Our target is a bacterial YHS domain-containing protein. The site we are looking at combines aromatic side chains, lysines and small polar groups, spread over helices and loops.

The target's sequence is: MKYAMIVCFMLVSVYAGEKKDFIRMDKKGVAVDGYDVVAYFVQGKPTKGQDKFVQEWRGAKWLFSSSENLEKFKKSPQKYAPQFGGFCAWAVGNGYTAKIDPTAWKIVDQKLYLNYNHSIQKQWEKDRKNLIHSGHKNWPKLVKKHLEKKSKK

We start from a 63-residue minibinder with two helices: QDEFEEEVEELIDEINDAIKILVHYLKKNPGGPDLYNETVRDVLRQIVELLEKLRRKIRENLQ

Every structure and every effect on binding here is computed rather than measured. All mutations are in the binder, and each mutant is built on, and compared with, the current lead, our best design so far.

## Mutant 1

Probably, D17Q, A18V and D42S leave the binder holding the target far less tightly. D17 was hydrogen-bonded to the backbone of target K99, D42 to target S119, and A18 grazed target Y116. No reliable pose emerges, so we can only suspect that those aspartate bonds matter.

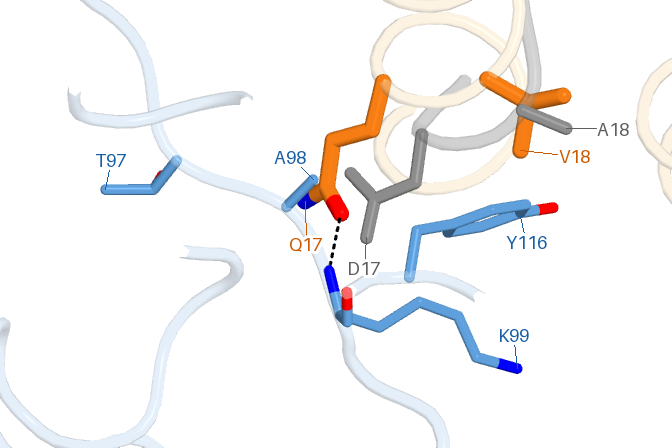
D17Q and A18V near target A98, K99 and Y116, with old side chains gray, new ones orange and target residues blue. Throughout, dashed lines are the polar contacts of just the one model drawn; the text counts only contacts that most of the models share.

## Mutant 2

For T39V, the predicted call is better. On the second helix, threonine rested against target S119; valine keeps that contact and adds target Q123. Swapping a hydroxyl for a methyl plausibly suits a spot used for packing. We carry V39 forward.

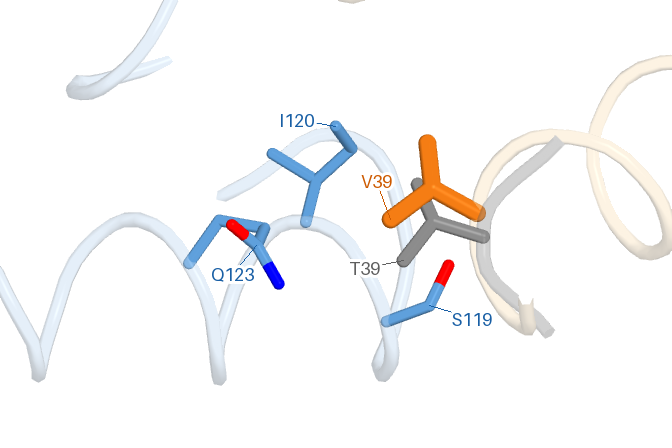
T39V beside target S119, I120 and Q123.

## Mutant 3

With E14S and K20I, predicted binding appears greatly diminished. Serine trades a salt bridge with target K99 for a hydrogen bond. Isoleucine still lies against target Y96 but loses lysine's bond to the backbone of target T97. Either loss could contribute.

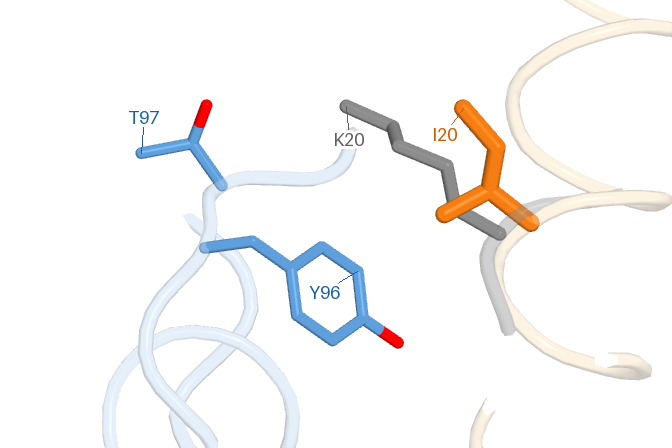
K20I beside target Y96 and T97.

## Mutant 4

E9Q, K28H and E38Y presumably make the binder inferior to the current lead. Position 9 was hardly in contact. Histidine loses K28's hydrogen bond to target N94, while tyrosine keeps E38's packing but cannot form its salt bridge with target K122. Those polar links are the likelier cost.

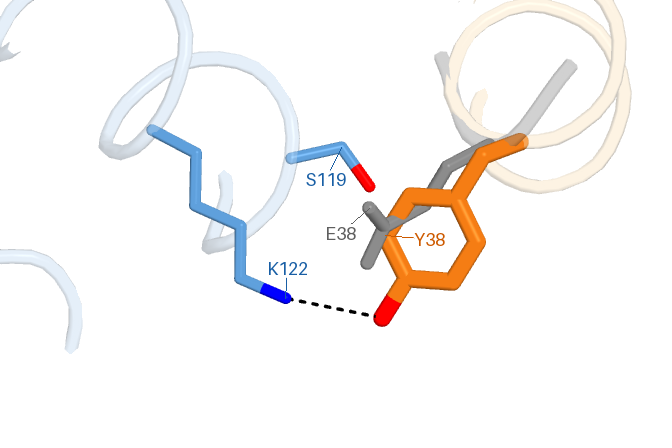
E38Y beside target S119 and K122.

## Mutant 5

Against the current lead, D17Y, I21W and D42S are predicted to be far worse. I21 nestled among target W90, Y96, A98, Y116 and I120, where tryptophan may be too large. But both aspartates also go, and without a credible pose the cause stays open.

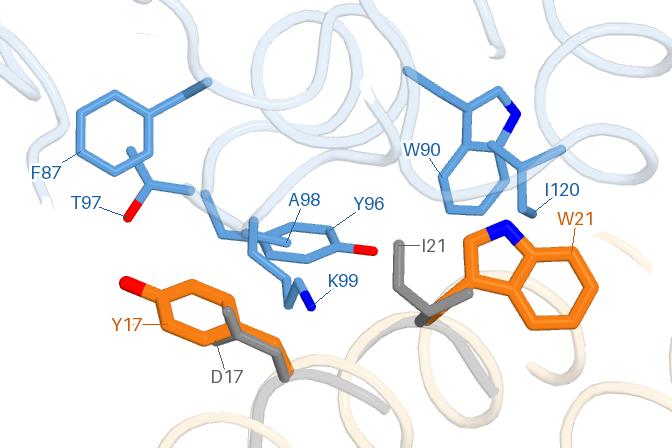
I21W and D17Y laid onto the earlier design's pose, near target W90, Y96, A98, K99 and I120.

## Mutant 6

The expected effect of E14R, H24R and E38M on affinity is strongly detrimental. The glutamates paired with target K99 and K122, and H24 leaned on target W90 and Y96. The pose is uncertain, but replacing acids and adding positive charge near lysines is plausibly unfavorable.

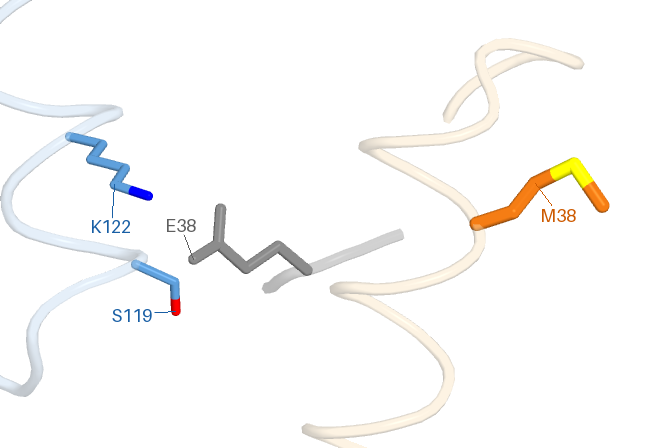
E38M laid onto the earlier design's pose, near target S119 and K122.

## Mutant 7

Probably, E9Q and Y25I leave the binder attached less tightly. Position 9 gives up only a glancing touch on target K27. Y25 spanned target W90 and Q123, whereas isoleucine reaches only W90, hinting that a ring fits better, though contacts shift elsewhere too.

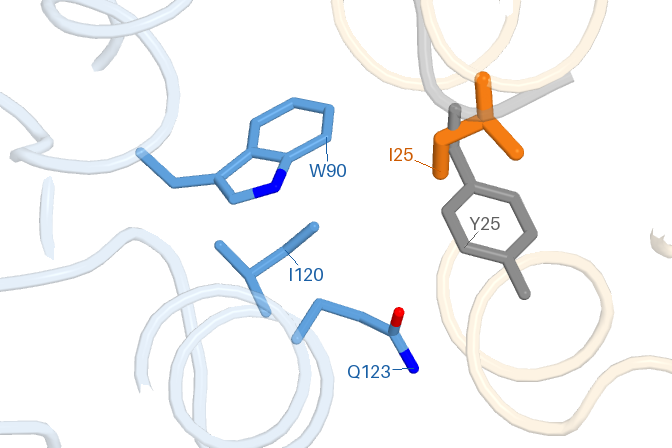
Y25I beside target W90, I120 and Q123.

## Mutant 8

For E14P, K20E and E38P, the predicted call is far worse. The salt bridges to target K99 and K122 disappear, along with K20's bond to target T97. Proline also lacks the backbone NH that a helix needs, so both helices may suffer.

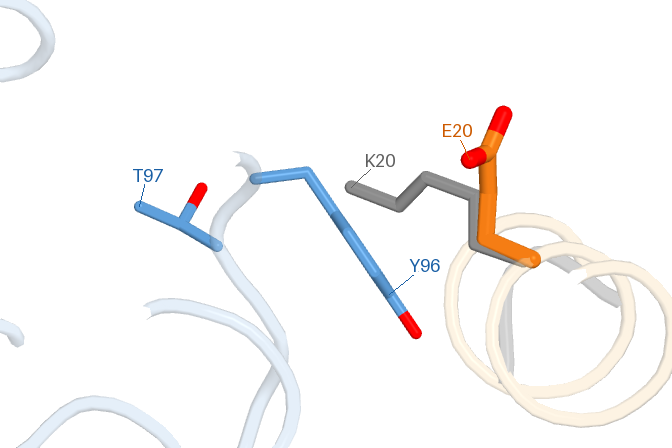
K20E beside target Y96 and T97.

## Mutant 9

With N16I, predicted binding appears diminished. Neither side chain holds a steady contact with the target. Yet binder K20 and I21 lose their packing on target Y96, and K20 its bond to target T97. The effect looks indirect, and its mechanism is unclear.

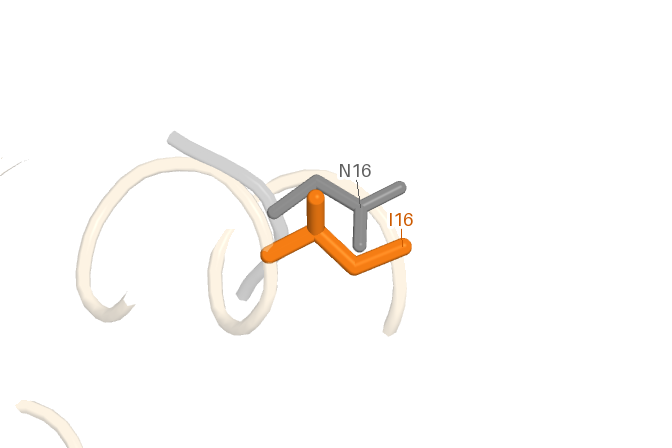
N16I, with no target residue close enough to draw.

## Mutant 10

V39Y and Q46M presumably make the binder far inferior to the current lead. V39 sat against target S119 and Q123, and Q46 hydrogen-bonded to target N117. Tyrosine may crowd its spot and methionine is a poor hydrogen-bond partner, but no trustworthy pose confirms either idea.

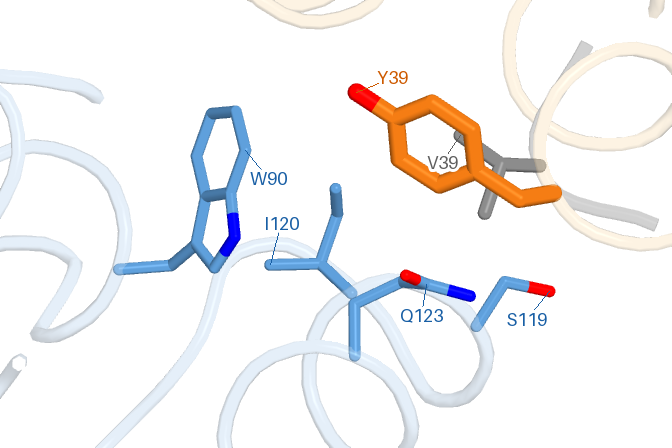
V39Y near target W90, S119, I120 and Q123.

## Mutant 11

Against the current lead, E6D is predicted to be about equivalent. Both acids merely brush target K27, so shortening the side chain changes little. We keep the current lead.

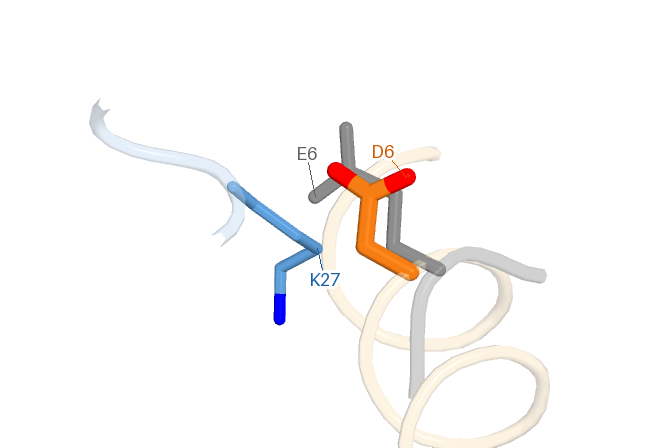
E6D near target K27.

## Mutant 12

The expected effect of E6L, Y25F and N61H on affinity is beneficial. Positions 6 and 61 have little or no target contact. Phenylalanine keeps tyrosine's packing on target W90 and Q123, suggesting the hydroxyl is dispensable. Elsewhere, binder V39 reaches target I120 and binder D13 pairs with target K27. We cannot single out one mutation, and all three go forward.

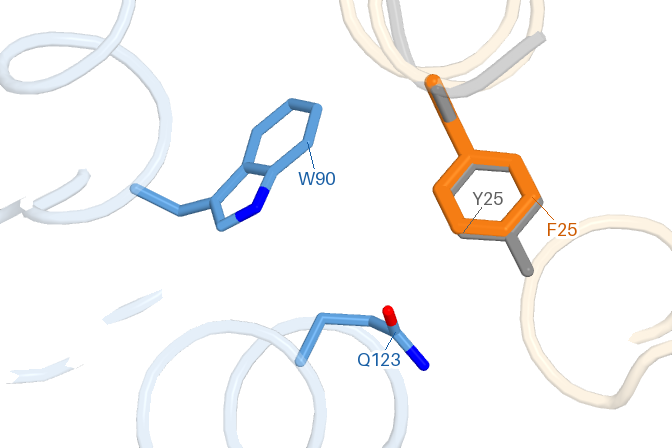
Y25F beside target W90 and Q123.

## Mutant 13

Probably, D17L, E38L and V43I leave the binder gripping far less tightly. L17 and I43 both gain packing on target Y116. However, the leucines give up the hydrogen bond to target K99's backbone and the salt bridge to target K122. Extra hydrophobic contact apparently fails to compensate.

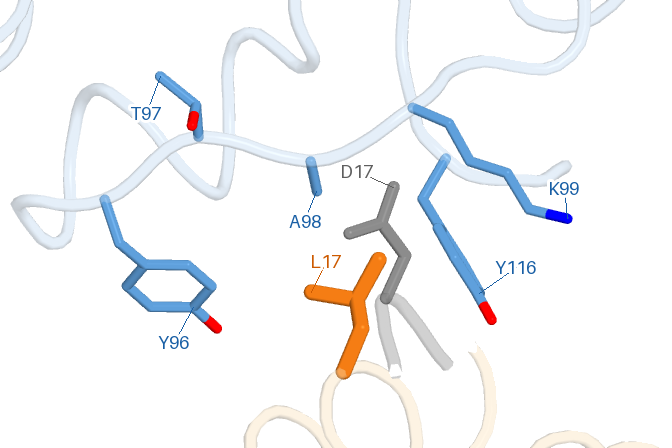
D17L among target Y96, T97, A98, K99 and Y116.

## Mutant 14

For H24T and Q46D, the predicted call is better. Threonine keeps histidine's packing on target W90 and Y96, adds target N94, and hydrogen-bonds to Y96. Aspartate exchanges glutamine's bond to target N117 for one to target Y116. Short polar groups may suit these tyrosines, even though binder K20 lets go of target T97. Both mutations join the current lead, with the credit undivided.

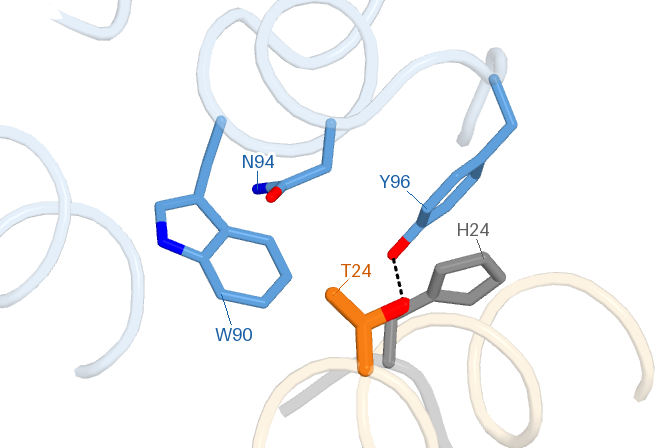
H24T beside target W90, N94 and Y96.

## Mutant 15

With E10Y, D17V and K20I, predicted binding appears diminished. Position 10 loses a faint contact with target K27. V17 and I20 still pack on target A98 and Y96, respectively, but the hydrogen bonds to target K99 and Y96 vanish. Packing alone seems insufficient here.

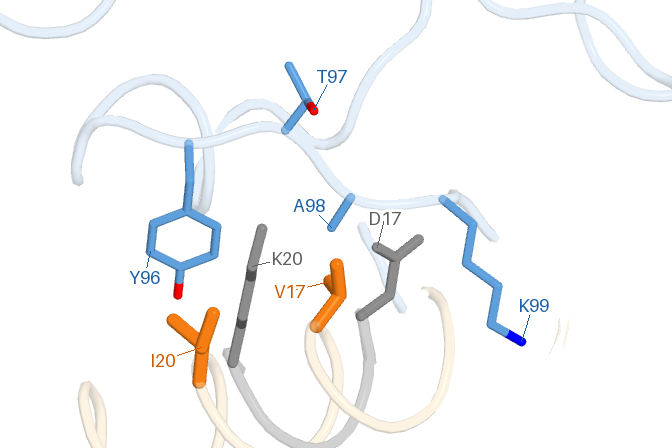
D17V and K20I beside target Y96, T97, A98 and K99.

## Mutant 16

A18R presumably makes the binder far inferior to the current lead. Alanine only skimmed target Y116. Arginine packs against it and hydrogen-bonds to it, but brings positive charge close to target K99, and binder D17 loses its bond to that lysine's backbone. Repulsion and crowding probably outweigh the new contacts.

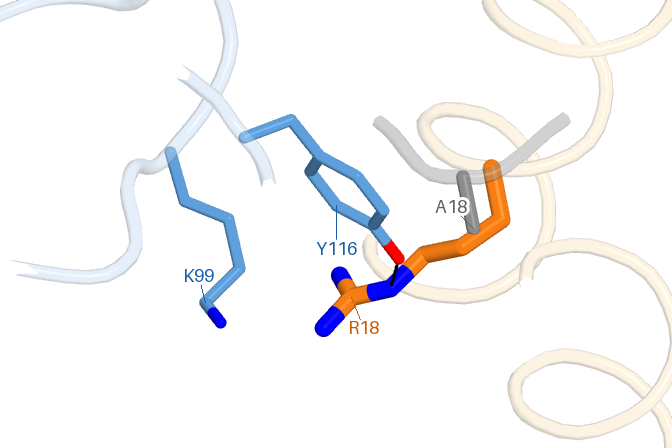
A18R beside target K99 and Y116.

## Mutant 17

Against the current lead, E14D is predicted to be about equivalent. Both acids rest against target K99, which suggests that either length will do. The current lead keeps E14.

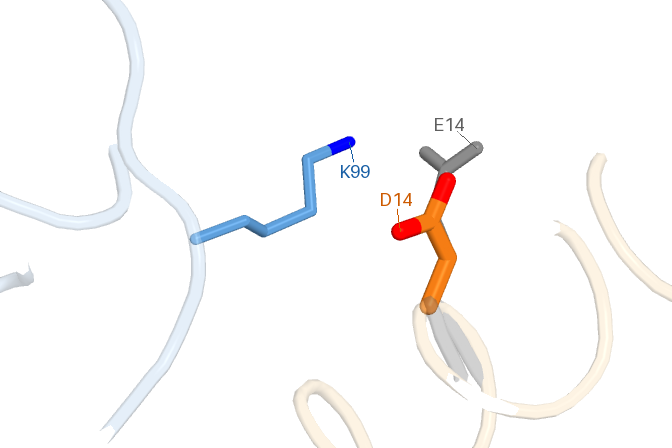
E14D beside target K99.

## The design and its target

The best design overall is mutant 14, carrying E6L, H24T, Y25F, T39V, Q46D and N61H. It is predicted to bind far better than our starting design, with a confidently modelled interface.

Its sequence is: QDEFELEVEELIDEINDAIKILVTFLKKNPGGPDLYNEVVRDVLRDIVELLEKLRRKIREHLQ

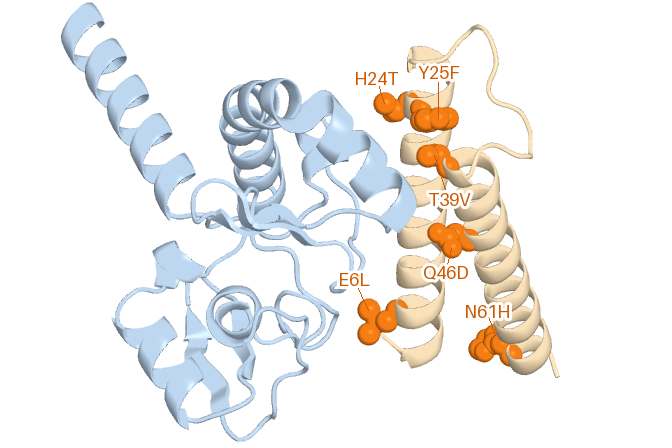
The final complex, with the target pale blue, the binder pale orange and side chains that differ from the start as orange spheres.

So what does this target want? The predictions favor a hydrophobic center, with binder I21 among target W90, Y96, A98, Y116 and I120. Around it, they favor an aromatic ring at binder position 25, facing target Q123, and a compact valine at 39, against target S119, I120 and Q123.

They also favor a polar border. On the first helix, that means an acid at 14 and D17 beside target K99, K20 and T24 at target Y96, and K28 at target N94. On the second, it means E38 for target K122, D42 for target S119 and D46 for target Y116. Most of these were changed only in combination, so their individual importance is inferred.

The predictions argue against positive charge near target K99, especially a large side chain at binder position 18, and against isoleucine at 16. More tentatively, they discourage bulky rings at 21 or 39, prolines in the helices, and trading the border's hydrogen bonds and salt bridges for hydrophobic packing.